Client: The target is a DUF1508 domain-containing protein from Bordetella: MTANTWDFRVQRPTGQDGDWRISYLLVGPDGNEQRIDIQQHYPAAQTAIDEATRLAQIQIADLNGTAPELQAPDSREAPFDQHTRF
The starting minibinder is: SAEEISAEDLTEEELEELIRIAEEAAEAGENVAAVIFRGNTVFVVKKSDGTYEIFYFSNGKWYALKYTPPESG

This is the structural model for those sequences.
Amino acid sequence: MTANTWDFRVQRPTGQDGDWRISYLLVGPDGNEQRIDIQQHYPAAQTAIDEATRLAQIQIADLNGTAPELQAPDSREAPFDQHTRF
Amino acid sequence: SAEEISAEDLTEEELEELIRIAEEAAEAGENVAAVIFRGNTVFVVKKSDGTYEIFYFSNGKWYALKYTPPESG
């Protein structure tokens, strides 16, 4: 994978056993950072770290791989409208 | 990508330094110390049973090591 466009940094977990919280940063191509606070609490620090990493990697893959193709210029209905199935 | 750190790559002196940092964090009331070590993010968690969990990030993956300090004489 070419991770040279968007990157992430997992932040230090906080809390204690039974109640860990964690965040990660998204680092854009211009170096600007967006903090993502994960709302779930985790029972162990390892679990928090692993889940934050997993979520960040999924988001990075989406940002690096599919963001320009998601909204074609003439798709005002968007893929969501094409998938709108009441 | 130039520096990889695995559990097997840490010397005893490096482990002792990470543990010292975690002890300083514990004195400040924090259960986890964070440090950049050889360009990699490292988290050191002090457990209540006296052991430490060391997590480090390399090549897109976390590596984990449990460390039990030896008894001093």

Consultant: Every structure and binding outcome here is a computed prediction, not a measurement.

Client: Do N to H at position 31, V to L at position 45 and W to T at position 62 make the binder a stronger partner?

Consultant: No, a far weaker one is predicted, so the start stays. Originally, these positions respectively hydrogen-bond to the target's G15 backbone, touch its W20, and cover its V10, I49 and T53. The variant cannot be placed reliably, and no single swap can be blamed.

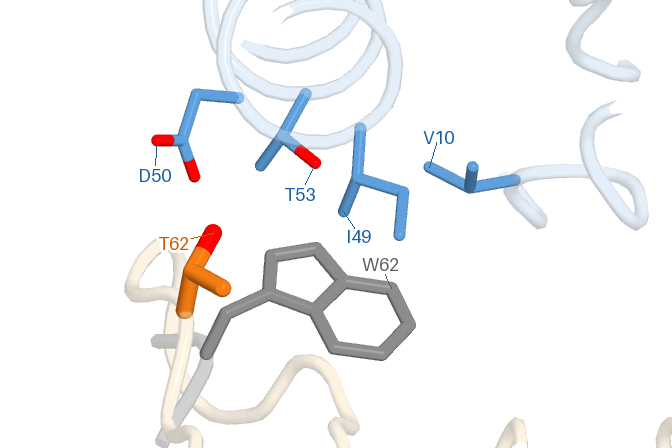
W to T at position 62 on the earlier pose, old side chain gray and new orange, with target V10, I49, D50 and T53 blue. Here and below, any dashes link polar atoms that lie close in one sampled model; a bond that most other predictions lack is treated as absent in the text.

Client: Is A to E at position 34 with Y to V at position 56 a gain, a loss or neutral?

Consultant: A large predicted gain, making this the best design so far. Position 34 still lies against target R12, position 56 makes no lasting contact, and the binder shifts. An acid plausibly suits that arginine, but neither swap is isolated.

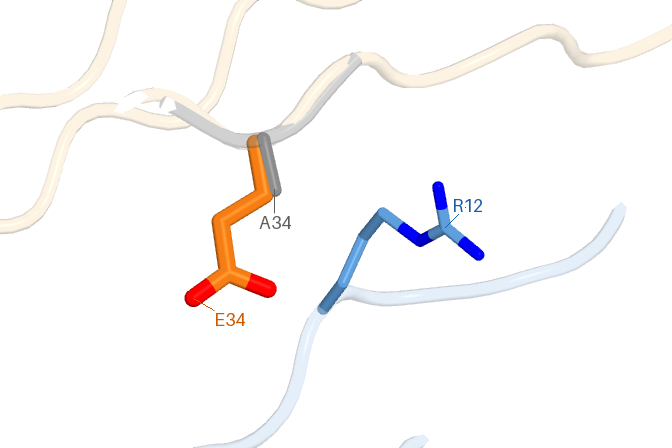
A to E at position 34 beside target R12, with the old binder on the new pose.

Client: How do T to E at position 11 and W to A at position 62 look?

Consultant: Poor; predicted binding deteriorates. Position 11 stays off the interface. Alanine only grazes target I49 and T53, losing tryptophan's packing and hydrogen bond to T53. Binder F57 picks up target V10 and I49, apparently without compensating.

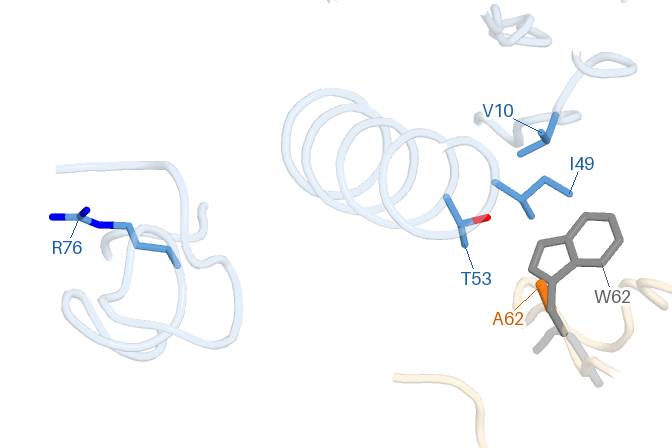
W to A at position 62, with target V10, I49, T53 and R76.

Client: What would you anticipate from W to D at position 62, Y to W at position 63 and A to H at position 64?

Consultant: A steep decline in predicted binding. Aspartate replaces a well-packed ring with negative charge near target D50, probably causing repulsion. Position 63 still has no stable contact, and 64 still only brushes target Q46.

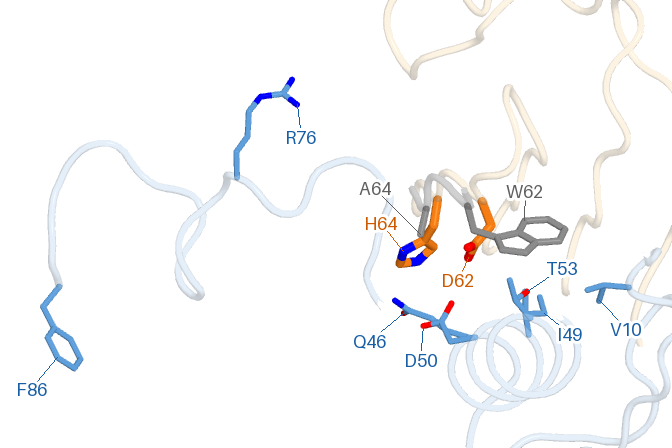
W to D at position 62 and A to H at position 64, with target Q46, I49, D50 and T53.

Client: How do F to Y at position 43 and Y to R at position 67 alter recognition?

Consultant: Predicted recognition worsens sharply. Tyrosine hydrogen-bonds to the target's R12 backbone but leaves its hydrophobic V10 and I49. Target R12 also loses its salt bridge to binder E30 and hydrogen bond to binder V32. Position 67 stays off the interface.

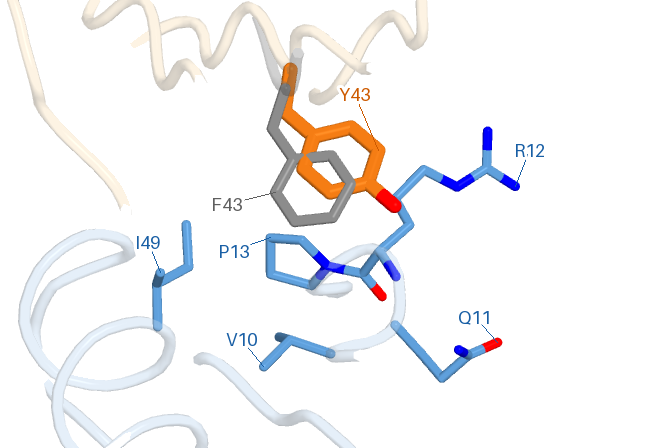
F to Y at position 43, with target V10 through P13 and I49.

Client: Do E to D at position 34 and K to H at position 47 give the target a stronger partner?

Consultant: No, a roughly equivalent one is predicted, so neither is kept. The shorter acid still meets target R12, while histidine hydrogen-bonds to target D17, which lysine only skims.

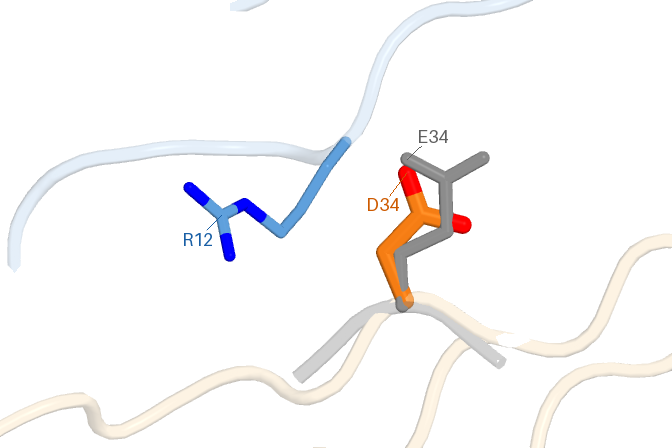
E to D at position 34, beside target R12.

Client: Label F to S at position 55 with A to M at position 64 as gain, loss or neutral.

Consultant: A predicted loss. Phenylalanine rests on target Q46 and I49, whereas serine only hydrogen-bonds to Q46. Methionine adds packing on Q46, which seemingly cannot replace the ring's cover of I49.

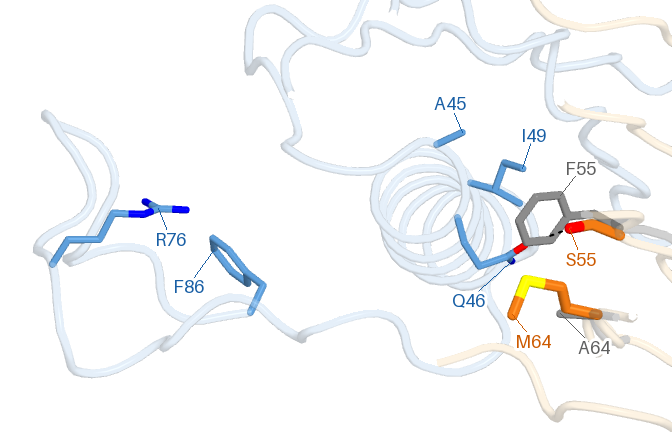
F to S at position 55 and A to M at position 64, with target A45, Q46 and I49.

Client: How do F to M at position 43 and T to H at position 68 look?

Consultant: Very poor; predicted binding falls steeply. Methionine keeps target R12 and P13 but releases V10, Q11 and I49, suggesting it cannot fill the ring's space. The binder shifts, and its E34 takes over from E30 in the salt bridge to target R12. Position 68 holds no steady contact.

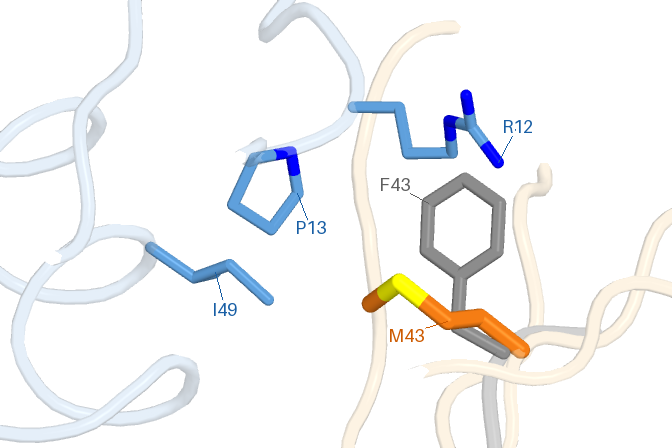
F to M at position 43 with target R12, P13 and I49, overlaid on the new pose.

Client: What would you anticipate from V to D at position 45?

Consultant: A decline in predicted binding. Valine, on the binder's second strand, nestles against target W20 and A45. Aspartate keeps W20 but loses A45 and approaches target D17. Like charges probably cost more than binder K47's new salt bridge to D17 returns.

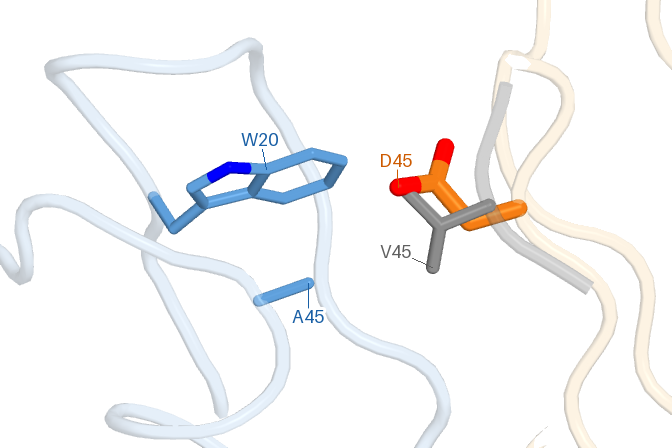
V to D at position 45, with target W20 and A45.

Client: How do I to V at position 19, F to W at position 57 and E to P at position 71 alter recognition?

Consultant: Predicted recognition improves, and all three enter the best design so far. The larger third-strand ring keeps target F8 and also reaches T53, while binder N31 settles against target W20. Positions 19 and 71 lack steady contacts, so tryptophan is the likeliest contributor, though it is not isolated.

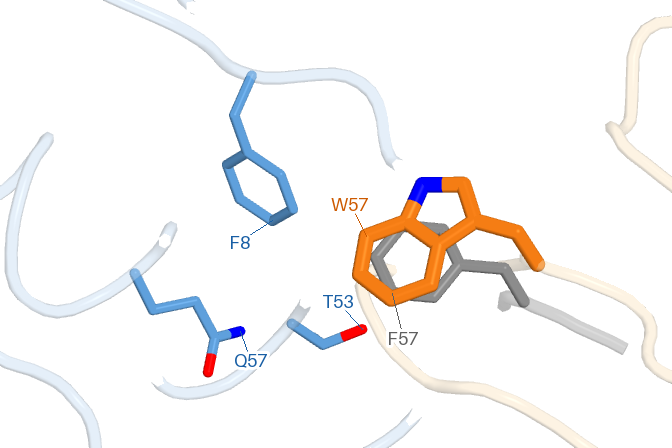
F to W at position 57, with target F8, T53 and Q57.

Client: Does E to D at position 34 alone make a stronger partner than the best design so far?

Consultant: No, a weaker one is predicted. Both acids lie against target R12, so the contacts don't explain it. Glutamate's reach may help, and the earlier tie could reflect the accompanying histidine or the different background.

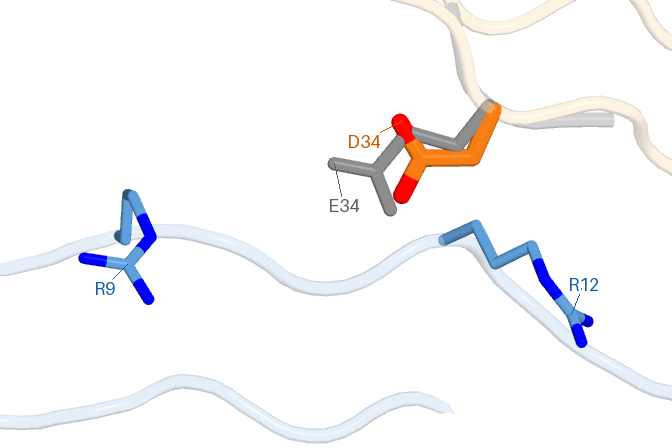
E to D at position 34, with target R9 and R12.

Client: Is F to Y at position 43 with L to F at position 65 a gain, a loss or neutral?

Consultant: A large predicted loss. Tyrosine hydrogen-bonds to the target backbone at V10 and R12 but gives up packing on V10 and I49. Position 65 stays off the interface.

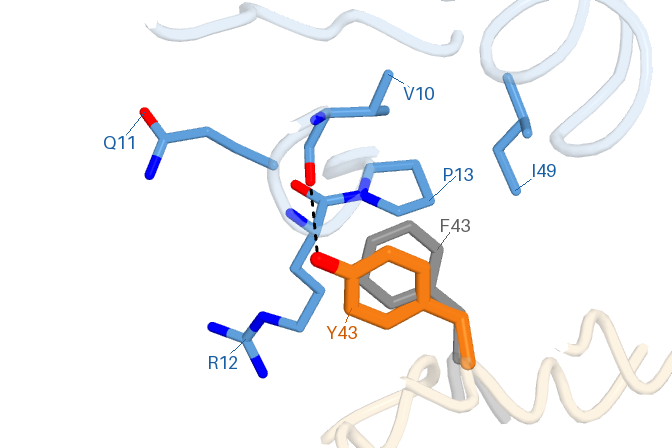
F to Y at position 43, among target V10 through P13 and I49.

Client: How does F to Y at position 43 look by itself?

Consultant: Very poor; predicted binding drops sharply, so one added hydroxyl suffices. The same trade occurs, and the shifted binder's N31, E34 and V45 lose their packing on target W20, R12 and A45 respectively. Accommodating the hydroxyl apparently unseats the neighbours.

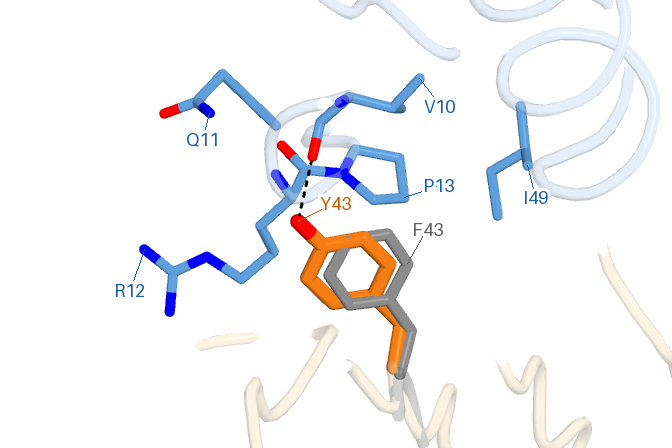
F to Y at position 43 with target V10 through P13 and I49, overlaid on the new pose.

Client: What would you anticipate from F to Y at position 43, K to E at position 47 and T to I at position 68?

Consultant: A predicted decline. Tyrosine again loses hydrophobic packing. Glutamate brings like charge near target D17, which loses its hydrogen bond to binder S48's backbone. Isoleucine merely grazes target R85. The contacts don't explain why this fares less badly than tyrosine alone.

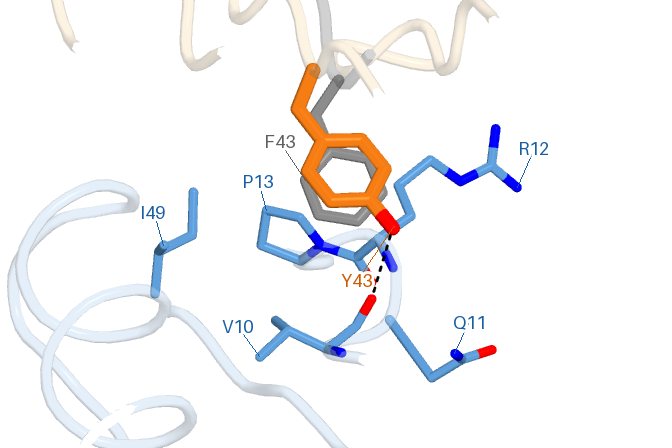
F to Y at position 43, near target V10 through P13 and I49.

Client: How do V to W at position 32, F to G at position 43 and W to H at position 57 alter recognition?

Consultant: Predicted recognition worsens. Position 32 keeps target R12, P13 and W20, but glycine loses all of phenylalanine's contacts. Histidine exchanges packing on target F8 and T53 for a hydrogen bond to V10's backbone. New contacts elsewhere, including binder F55 on target A45, may soften the loss.

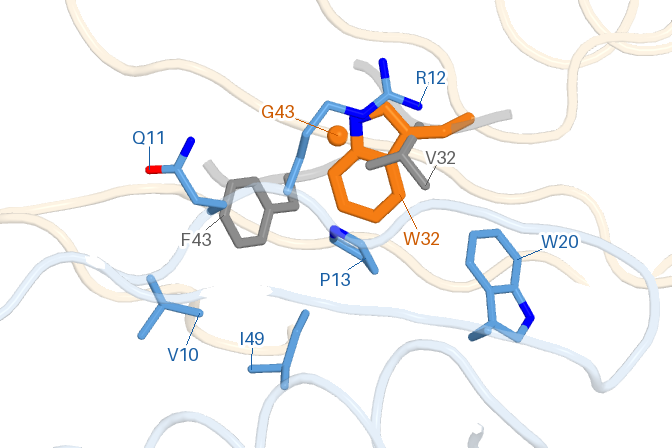
V to W at position 32 and F to G at position 43, with target V10 through P13, W20 and I49.

Client: Does Y to S at position 63 give the target a stronger partner?

Consultant: Yes, a stronger one is predicted, and it becomes the best design so far. Neither side chain at this fourth-strand position steadily touches the target. The binder shifts, but the contacts don't explain the gain.

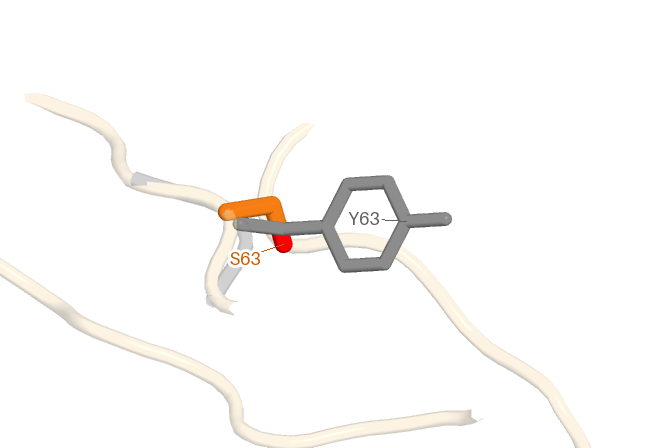
Y to S at position 63, with no target residue close enough to draw.

Client: Label A to D at position 33 with E to D at position 53 as gain, loss or neutral.

Consultant: A large predicted loss. Position 33 loses its faint touch on target R12, while 53 goes from brushing target A45 to resting on W20. The shift probably matters: binder E30 loses its salt bridge, and binder N31 releases target G15 and W20.

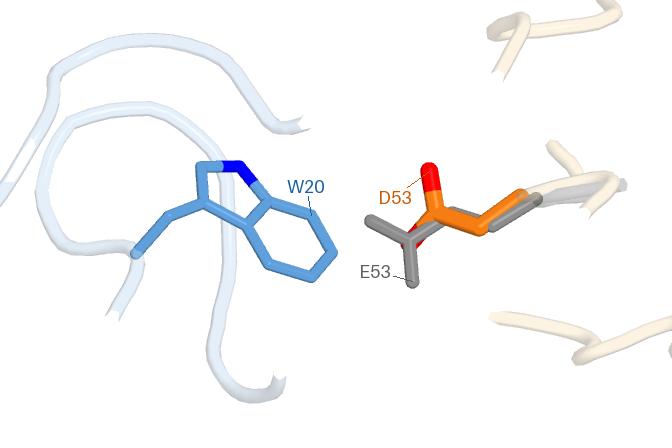
E to D at position 53 beside target W20, overlaid on the new pose.

Client: How do F to W at position 43 and E to K at position 53 look?

Consultant: Poor; predicted binding deteriorates. Tryptophan keeps phenylalanine's partners and lysine hydrogen-bonds to target Q46, but binder S48 loses target D17 and binder W62 loses target V10. Either extra bulk or reversed charge could be displacing the binder.

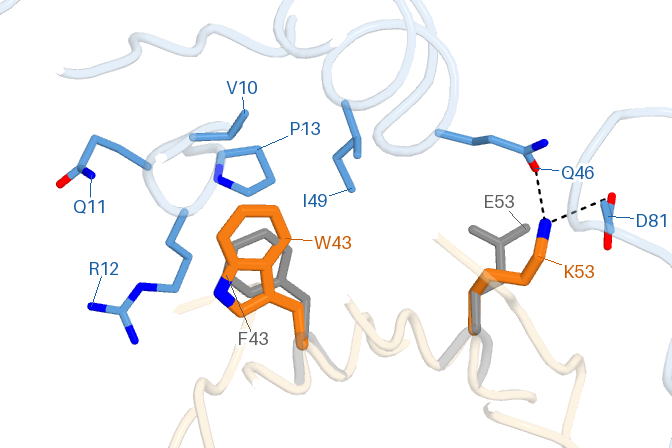
F to W at position 43 and E to K at position 53 with target V10 through P13, Q46 and I49, overlaid on the new pose.

Client: Which design ranks best overall?

Consultant: This one, predicted to bind far better than the start: SAEEISAEDLTEEELEELVRIAEEAAEAGENVAEVIFRGNTVFVVKKSDGTYEIFVWSNGKWSALKYTPPPSG

It carries I to V at position 19, A to E at position 34, Y to V at position 56, F to W at position 57, Y to S at position 63 and E to P at position 71. Its interface is modelled with confidence.

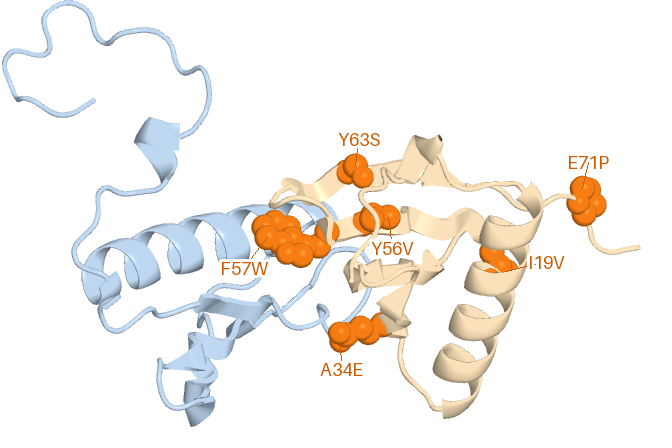
The final complex, target pale blue and binder pale orange, with side chains that differ from the start as orange spheres.

Client: What does this target want from a binder?

Consultant: The predictions favor a hydrophobic face of strands with polar edges. Binder F43 spans target V10 through P13 and I49. Binder F55, W57 and W62 lay aromatic rings over the target's helical Q46, I49 and T53 and its strand residues F8 and V10, while compact valines at binder positions 32 and 45 meet target W20. At the edges, glutamates at 30 and 34 suit target R12, and binder N31 and S48 hydrogen-bond to the target's G15 and D17.

They disfavor replacing the binder's F43, notably with tyrosine, shrinking its rings at 55 or 62, shortening its E34, and placing acids near target D17 or D50. Here, a new hydrogen bond does not appear to repay lost hydrophobic packing.